# Designing a minibinder against a bacterial four-helix bundle

The chemical problem here is to cover aromatic side chains that sit among acidic and basic ones. Burying a ring is usually favorable, but taking water from a neighboring charge is costly unless it gains a partner. The target is a four-helix bundle protein from an Acidobacteriaceae bacterium, and the binder has 63 residues.

Target sequence: MSRITFWDGGRLALLAFTLHFVASGQSFITELKSERDPAKRSEKALTFADEAFDSARTYYNRGDIHKGDAELDNMTAALNACVGSLDEAHKARLYKKAELKVAFLQRRMQGLLDNLGIQERGWAEYTSRKLDEIHDKLLDGVMRK

Starting binder: MALSKEEPARDLRKYVKKNEAKGLLEGALTPEEKDALFNGEAPELEELRSMFNRVSAAPQRAQ

Structure prediction before any mutation:
Amino acid sequence: MSRITFWDGGRLALLAFTLHFVASGQSFITELKSERDPAKRSEKALTFADEAFDSARTYYNRGDIHKGDAELDNMTAALNACVGSLDEAHKARLYKKAELKVAFLQRRMQGLLDNLGIQERGWAEYTSRKLDEIHDKLLDGVMRK
Amino acid sequence: MALSKEEPARDLRKYVKKNEAKGLLEGALTPEEKDALFNGEAPELEELRSMFNRVSAAPQRAQ
């Protein structure tokens, strides 16, 4: 019975509040802009990127390449916002948390690419190269003093 | 925050130039699509994604 208690009722209620599926980069951009603490903003951006990747994988698994590609764009935009927020915060320890999460995304991205056919993976391959570039930026942040 | 079409358009131009010189992209883009890519404003992001999917697949079909 306890196999289902993976949520906190309060946190799930907050997620359900966005039930309109007001998709897209517009919605999460507004939420990121409302967070004035750059450290907290970077953490929110990482969460959005993770959710966007999961959404992309779900769309690809259903054969919806167009929406899968669009969700990868949301992932990349969130990660760019994360890097920008970390640069604003100037705190080396936060780069390490983001670097570890992006390294995991890179591995999951490779798994995603392995499941896409040659006609359907070109944008995801391009996105993977952008993810590598983002990871390199985060590594530079970790190694800076 | 939203992705700019300019960076992927630039990267696609580089990819197309390189692989056309090798004869690997025959038929992947129409003349109109090439004109828009190289001589006009960058195509919209949705269109660029479609172009990336087609040009990435073409070398593997051509062998």
């Amino acid at each position: 019975m306890s196999r289902i208690t993976f949520w906190d009722g309060g946190r799930l209620a907050l997620l359900a509040f966005t039930l309109h599926f007001v998709a897209s980069g517009q919605s999460f951009i507004t939420e990121l802009k409302s967070e004035r603490d750059p450290a907290k903003r970077s953490e929110k951006a990482l969460t959005f990127a993770d959710e966007a990747f999961d959404s992309a994988r779900t769309y690809y698994n259903r054969g919806d390449i167009h929406k899968g590609d669009a969700e990868l764009d949301n992932m990349t935009a969130a990660l760019n916002a994360c890097v920008g927020s970390l640069d604003e915060a100037h705190k080396a320890r936060l780069y390490k948390k983001a670097e570890l999460k992006v390294a995991f995304l890179q591995r999951r991205m490779q798994g995603l690419l392995d499941n896409l056919g040659i006609q359907e993976r070109g944008w995801a391959e391009y996105t993977s190269r952008k993810l590598d570039e983002i990871h390199d930026k985060l590594l530079d942040g970790v190694m800076r003093k | 925050m939203a992705l700019s079409k300019e960076e992927p358009a630039r990267d696609l131009r580089k990819y197309v130039k390189k692989n056309e010189a090798k004869g690997l992209l025959e038929g992947a883009l129409t003349p109109e699509e090439k004109d828009a890519l190289f001589n006009g404003e960058a195509p919209e992001l949705e269109e660029l994604r479609s172009m990336f999917n087609r040009v990435s697949a073409a070398p593997q079909r051509a062998q």

All structures and outcomes come from comparing computed models of the interface, not from measurements. Each candidate carries mutations made in the parent, meaning the best binder so far.

## 1. p.Glu46Asp

The p.Glu46Asp change seems to do nothing to predicted binding. This helix 3 position has no steady target contact with either acid, although binder Ala57 picks up packing against target Ile118. The starting design remains the parent.

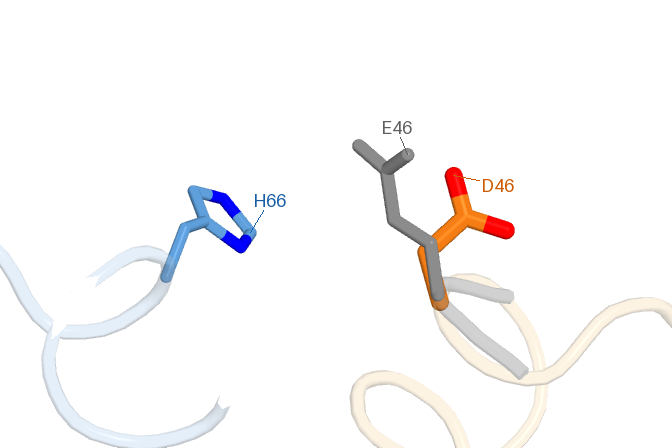
The p.Glu46Asp site, with the old side chain in gray, the new one in orange and target His66 in blue. Only one of the repeated predictions is pictured each time, with dashes for its possible hydrogen bonds; the description keeps to bonds found in a majority of the models.

## 2. p.Glu7Ser

The p.Glu7Ser mutant is classed as affinity-reducing in the prediction. Binder Glu7, in helix 1, forms a salt bridge with target Lys130, whereas serine only grazes target Tyr126 and Lys130. The bridge apparently outweighs any repulsion from nearby target Glu133.

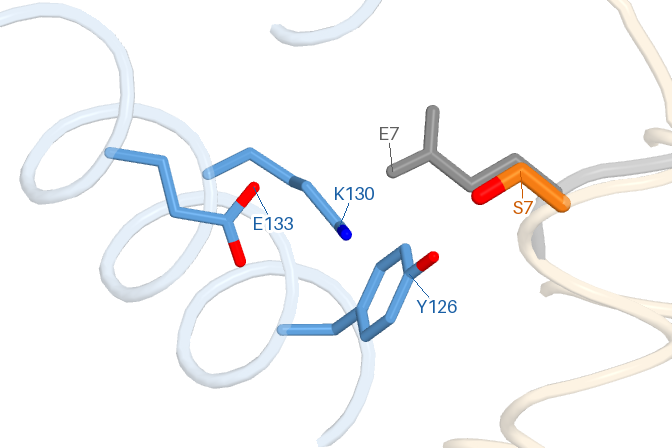
The p.Glu7Ser site with target Tyr126, Lys130 and Glu133.

## 3. p.Leu3His/p.Glu7Tyr

The p.Leu3His/p.Glu7Tyr variant is predicted to engage the target far less strongly than the parent. Leu3, in the binder's N-terminal loop, rests against target Asp73, Thr76 and Ala77, and histidine keeps none of that. Tyrosine also gives up the bridge to target Lys130, so both mutations may contribute.

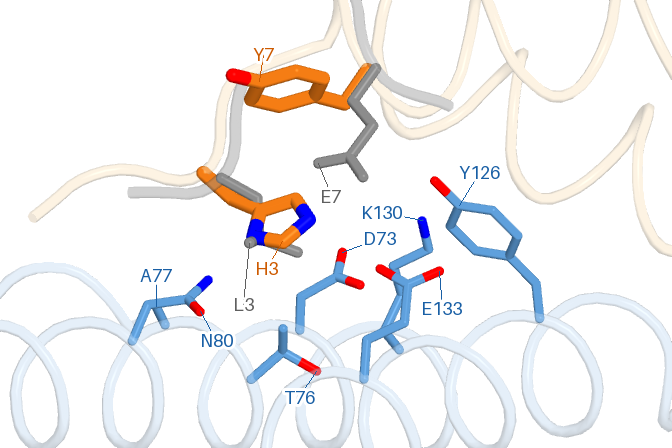
The p.Leu3His/p.Glu7Tyr sites with target Asp73, Thr76, Ala77, Tyr126 and Lys130.

## 4. p.Leu3Arg

So here's the deal with p.Leu3Arg: it is predicted to bind better. Arginine still lies against target Asp73 and Thr76, and trades Ala77 for Trp123 and Thr127. It also adds a salt bridge to target Asp73 and a hydrogen bond to Thr127. Its long stem and charged tip probably suit this mixed surface better than plain hydrocarbon does. This candidate becomes the parent.

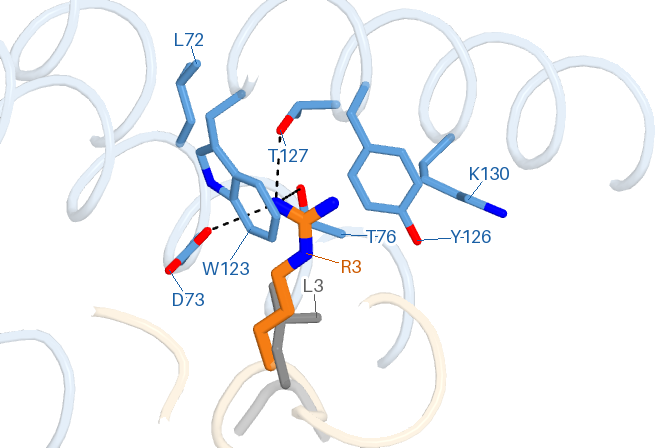
The p.Leu3Arg site with target Asp73, Thr76, Trp123 and Thr127.

## 5. p.Lys18Glu

Honestly, the p.Lys18Glu mutant looks like a wash in the model. Neither side chain at this helix 1 position holds a target contact, which likely explains why a full charge reversal passes unnoticed. It is not carried forward.

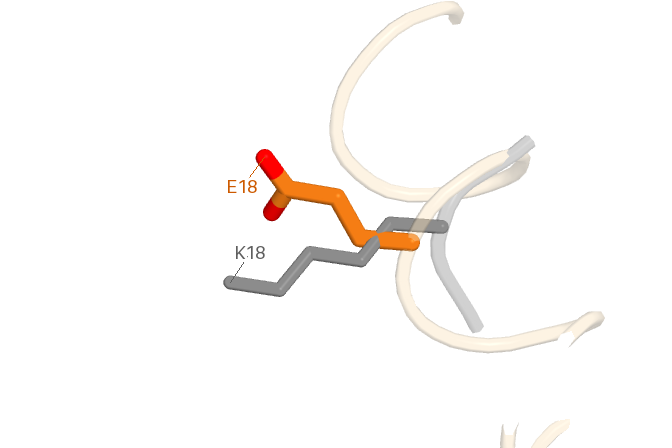
The p.Lys18Glu site, with no target residue close enough to draw.

## 6. p.Arg3Lys/p.Glu7Trp

The p.Arg3Lys/p.Glu7Trp change seems to hurt predicted binding badly. Lysine keeps the positive charge but none of arginine's contacts, while tryptophan merely brushes target Tyr126 and loses the Lys130 bridge. Binder Met1 also leaves target Ile29. With both positions changed, we cannot say how lysine would fare alone.

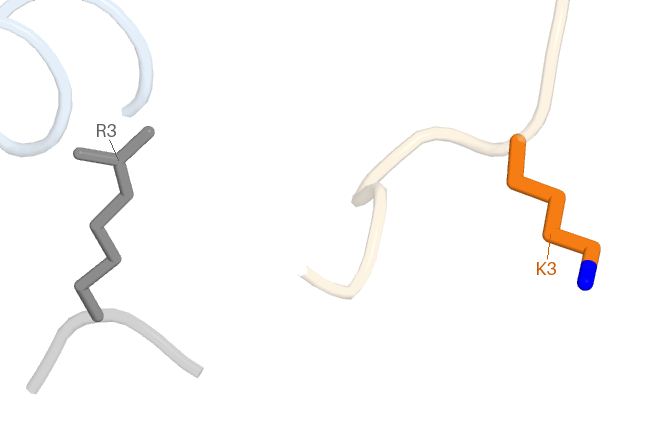
The p.Arg3Lys site, with the old binder laid onto the new pose and no target residue within drawing range.

## 7. p.Pro8Met/p.Arg49Asn

For p.Pro8Met/p.Arg49Asn, the computed classification is strongly affinity-reducing. In the parent, Pro8 of helix 1 sits against target Trp123 and Tyr126. Binder Arg49, in helix 3, lies along target Asp69, Ala70 and Trp123 and pairs with Asp73. The candidate cannot be placed reliably on the target, so its contacts are unknown and neither mutation can be singled out.

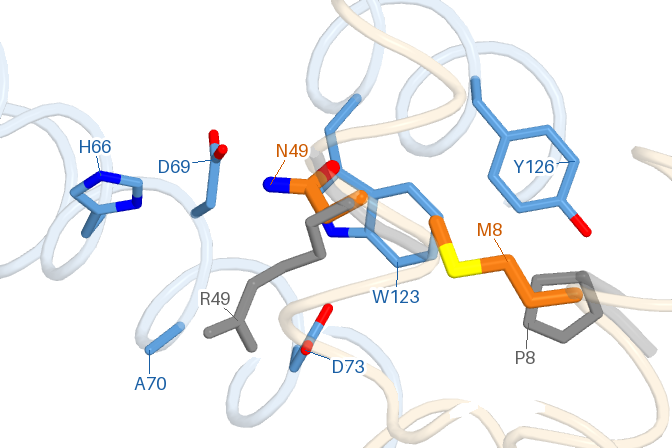
The p.Pro8Met/p.Arg49Asn variant laid onto the earlier pose, with target Asp69, Asp73, Trp123 and Tyr126.

## 8. p.Arg3Leu/p.Glu26Lys

The p.Arg3Leu/p.Glu26Lys variant is expected to engage the target less strongly than the parent. Leucine resumes its original packing but cannot make the polar bonds to target Asp73 and Thr127. Binder loop position 26 has no steady contact either way. Given candidate 4, the reversion is the likely cause.

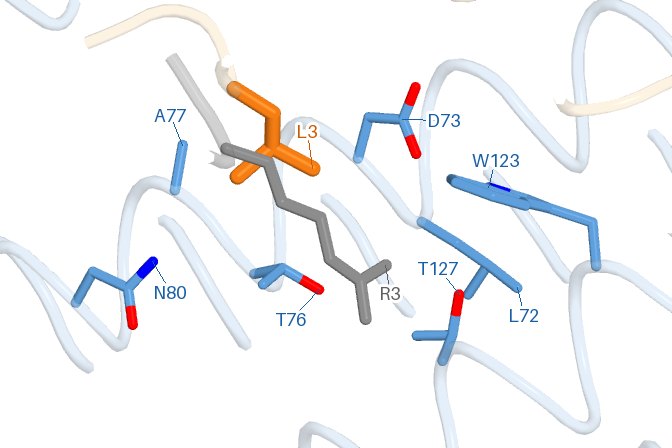
The p.Arg3Leu site with target Asp73, Thr76, Ala77, Trp123 and Thr127.

## 9. p.Met1Leu/p.Ser56Asp

Here's the deal with p.Met1Leu/p.Ser56Asp: modelled binding is about the same. The binder's first residue exchanges packing on target Ile29 and Lys33 for glancing contacts nearby. In helix 3, the new aspartate settles against target Gly122 but approaches the like charge of Glu125. These effects may be small or may cancel, and the parent stays.

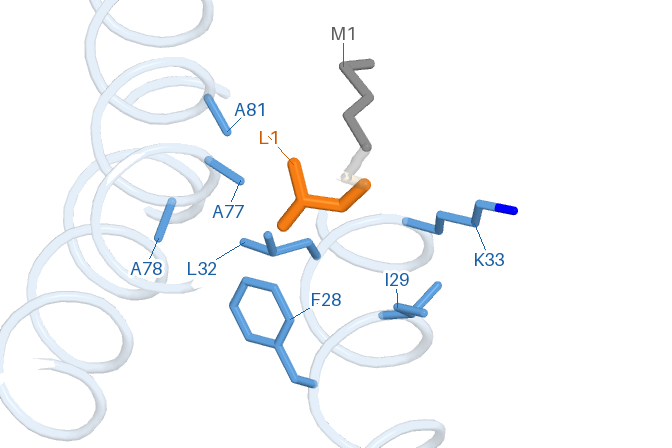
The p.Met1Leu site with target Ile29, Leu32, Lys33, Ala77 and Ala81.

## 10. p.Asn53Ile

The p.Asn53Ile mutant looks like a wash for predicted affinity. Binder Asn53, in helix 3, hydrogen-bonds to target Asp69 and the backbone of Gly122 and Trp123, while isoleucine only skims that patch. The contacts don't explain why losing those bonds costs so little. Asparagine is retained.

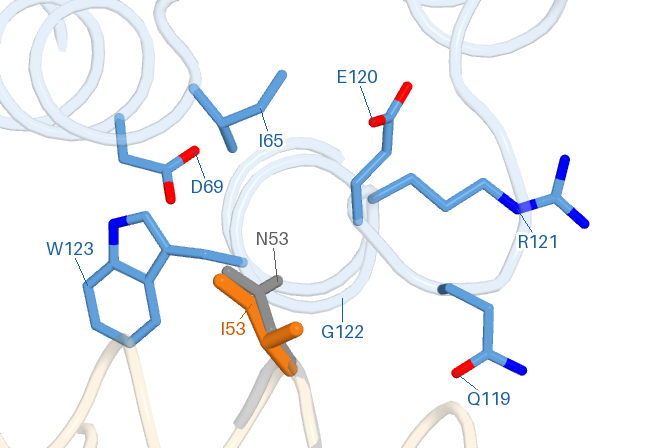
The p.Asn53Ile site with target Asp69, Gly122 and Trp123.

## 11. p.Glu7Tyr/p.Pro8Phe

The p.Glu7Tyr/p.Pro8Phe change seems to hurt a great deal in the model. Tyrosine replaces the salt bridge to target Lys130 with a hydrogen bond, and phenylalanine meets the same two rings as proline. Binder Ser56 gains a hydrogen bond to target Glu125, but binder Arg3 loses target Asp73 and Thr76. The added bulk may shift how the N-terminal end sits.

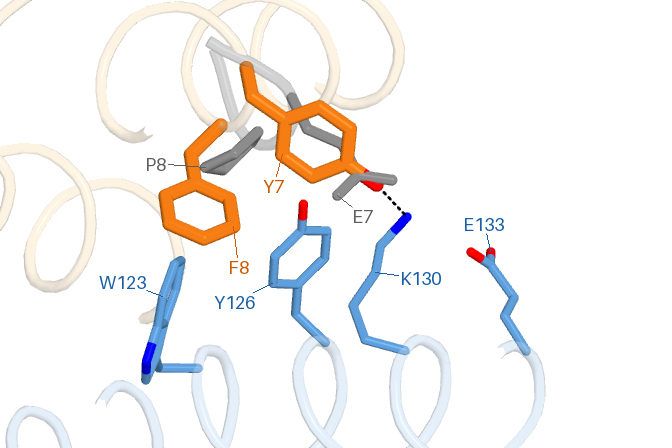
The p.Glu7Tyr/p.Pro8Phe sites with target Trp123, Tyr126, Lys130 and Glu133.

## 12. p.Arg3Leu/p.Arg49Gln

The p.Arg3Leu/p.Arg49Gln mutant comes out as affinity-reducing in the prediction. Leucine finds no steady contact this time. Glutamine stays against target Asp69 and Trp123, hydrogen-bonding to the Asp69 backbone, and binder Leu45 now reaches target Asp73. Both salt bridges to that aspartate are gone, but since leucine at position 3 is already a setback, glutamine's share is unclear.

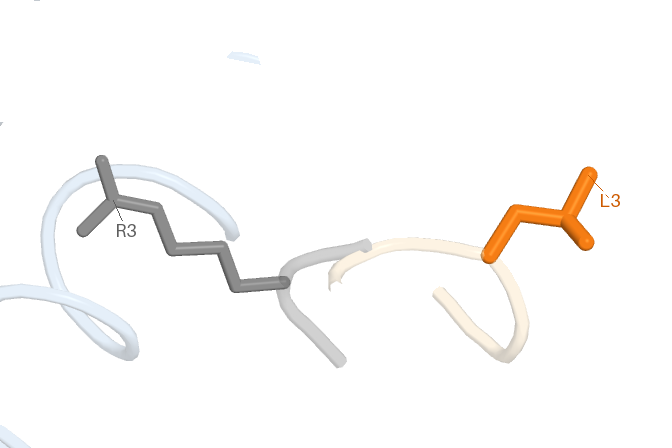
The p.Arg3Leu site, with the old binder overlaid on the new pose and no target residue near enough to show.

## 13. p.Glu7Met/p.Leu48Met

The p.Glu7Met/p.Leu48Met variant is predicted to hold the target far more weakly than the parent. Methionine at position 7 has length but no charge to offer target Lys130, and position 48 in helix 3 loses its faint contact with target Trp123. Binder Arg3 and Met1 also let go of target Asp73 and Ile29, respectively, suggesting that the disturbance spreads into the loop.

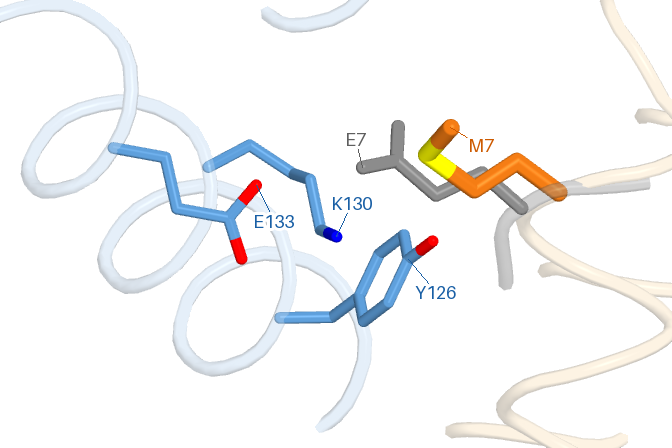
The p.Glu7Met site with target Tyr126, Lys130 and Glu133.

## 14. p.Leu45Pro

The deal with p.Leu45Pro is that it binds worse in the model. Leucine in helix 3 leans on target Trp123, whereas proline hardly reaches the target. Binder Arg3 also loses its hold on target Asp73 and Thr76. Lost hydrophobic cover is a plausible cause, as is proline's tendency to distort helices.

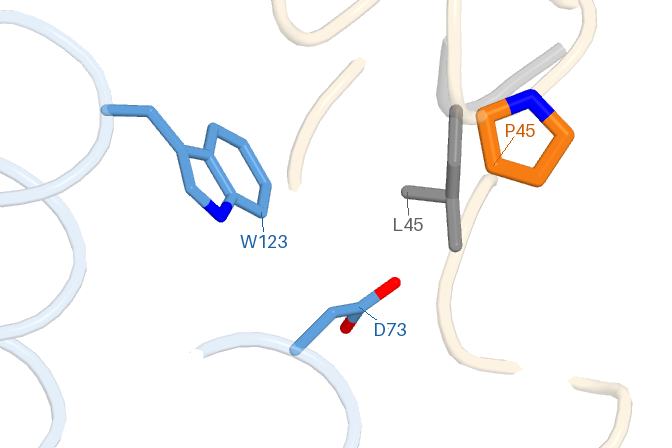
The p.Leu45Pro site with target Asp73 and Trp123.

## 15. p.Asp11Pro/p.Phe52Val

Honestly, p.Asp11Pro/p.Phe52Val looks like a big step backward in predicted binding. Binder Asp11, in helix 1, hydrogen-bonds to target Tyr126 and pairs with Lys130, and proline does neither. In helix 3, valine keeps target Trp123 and adds Gly122, but loses phenylalanine's contact with Tyr126. Binder Arg3 sheds packing too. Either mutation could be responsible.

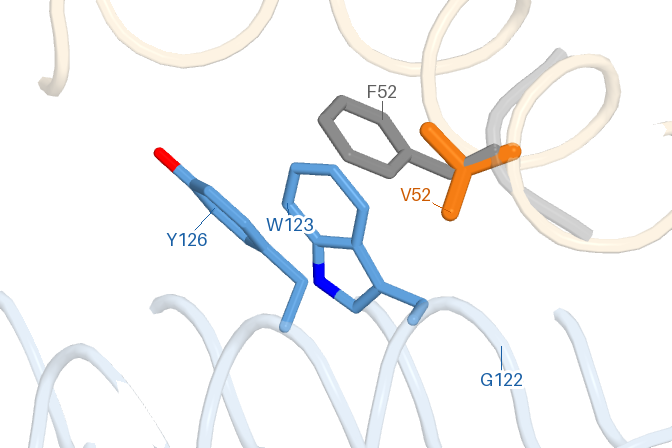
The p.Phe52Val site with target Gly122, Trp123 and Tyr126.

## 16. p.Ser56Lys

The p.Ser56Lys change seems to leave computed binding where it is. Lysine makes fuller contact with target Gly122 than serine does, but sits near positively charged target Arg129. As with aspartate in candidate 9, extra packing comes with a like-charged neighbor. Serine stays.

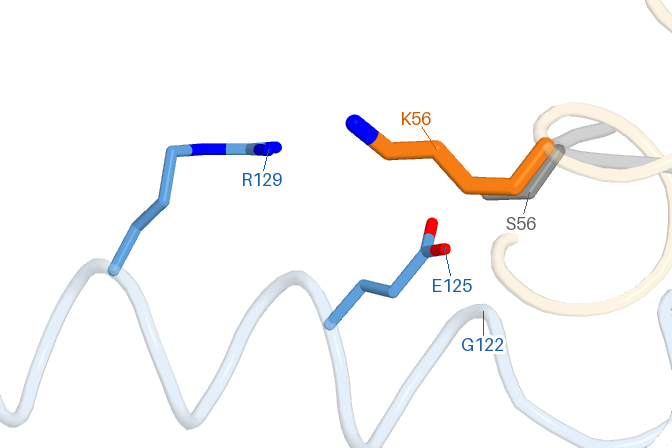
The p.Ser56Lys site with target Gly122, Glu125 and Arg129.

## 17. p.Glu7Gln

The prediction classes p.Glu7Gln as strongly affinity-reducing. Glutamine has nearly the shape of glutamate without the charge, and it makes only light contact with target Tyr126 and Lys130. Binder Arg3 also loses target Trp123 and Thr127. This is good evidence that the negative charge itself matters at position 7.

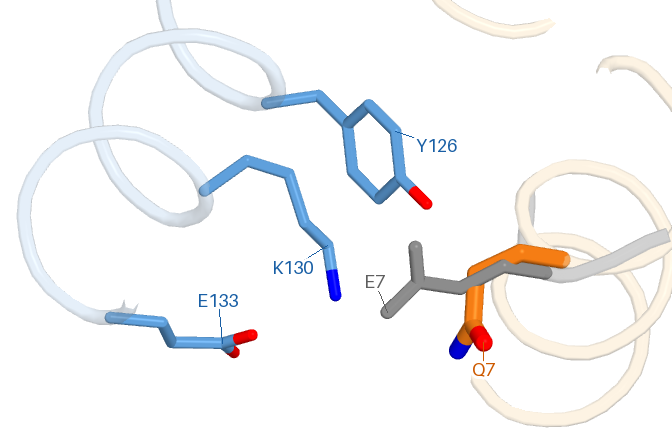
The p.Glu7Gln site with target Tyr126, Lys130 and Glu133.

## 18. p.Glu7Trp

The p.Glu7Trp variant is modelled as engaging the target far less strongly than the parent. A backbone hydrogen bond to target Tyr126 replaces the Lys130 bridge, and binder Arg3 comes away from target Asp73 and Thr76. Bulk appears to be no substitute for charge, and this mutation alone could account for candidate 6.

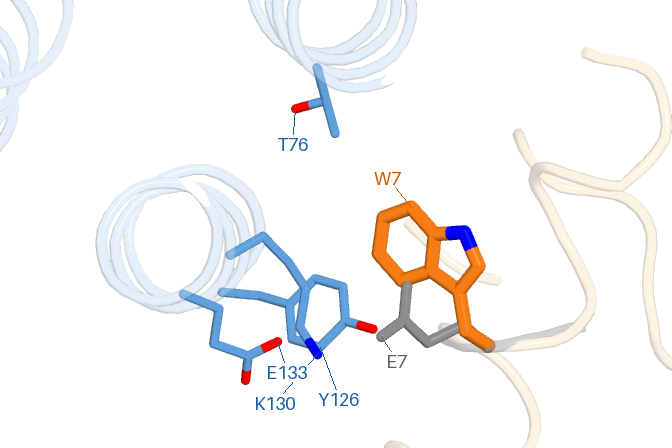
The p.Glu7Trp site with target Thr76, Tyr126, Lys130 and Glu133.

## 19. p.Phe52Trp/p.Pro59Ile

So here's the deal with p.Phe52Trp/p.Pro59Ile: it is expected to bind better. Tryptophan keeps the packing against target Trp123 and Tyr126 and extends it to Gly122. Position 59, also in helix 3, has no steady contact before or after. Binder Gln60 gains a hydrogen bond to target Glu125, while binder Met1 loses target Ile29.

The larger ring is a tempting explanation, but replacing proline could also steady the helix, and nothing separates the two effects. Both mutations are kept.

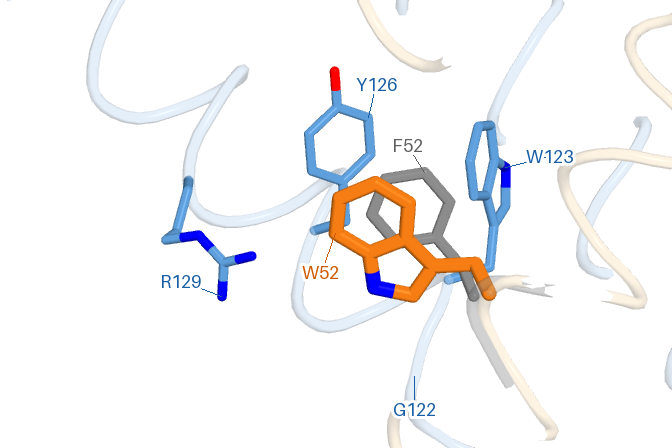
The p.Phe52Trp site with target Gly122, Trp123, Tyr126 and Arg129.

## The final design and what the target wants

The best design is candidate 19, which carries p.Leu3Arg/p.Phe52Trp/p.Pro59Ile relative to the start. Its interface is confidently modelled, and it is predicted to bind far better than the starting binder.

Final binder: MARSKEEPARDLRKYVKKNEAKGLLEGALTPEEKDALFNGEAPELEELRSMWNRVSAAIQRAQ

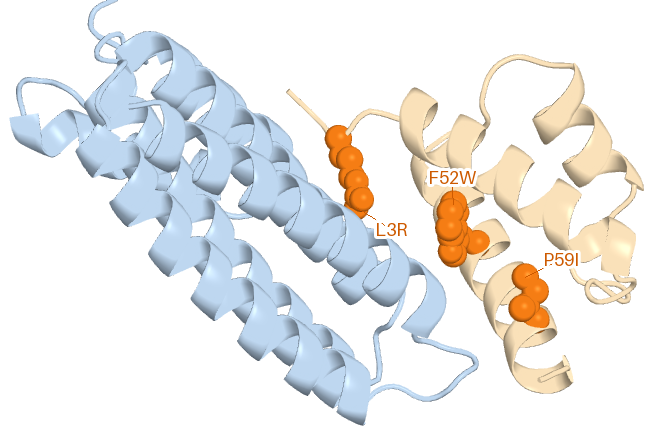
The final complex, with the target in pale blue, the binder in pale orange and side chains that differ from the start as orange spheres.

The predictions favor a binder that covers target Trp123 and Tyr126 and pairs the charges on either side. The cover comes from binder Pro8, Leu45 and a large aromatic at position 52, with tryptophan favored in combination with Ile59. On one side, binder Arg3 and Arg49 pair with target Asp73. On the other, binder Glu7 and Asp11 pair with target Lys130. Single mutations support Arg3, Glu7 and Leu45 directly, while the case for the others rests on contacts and paired mutations.

Binder positions 18, 46, 53 and 56 tolerate the substitutions tried, with no predicted gain. The models argue against returning to leucine at position 3, putting proline in place of a helical contact such as Leu45, and above all replacing Glu7 with a neutral side chain, whether small, similar in shape or bulky.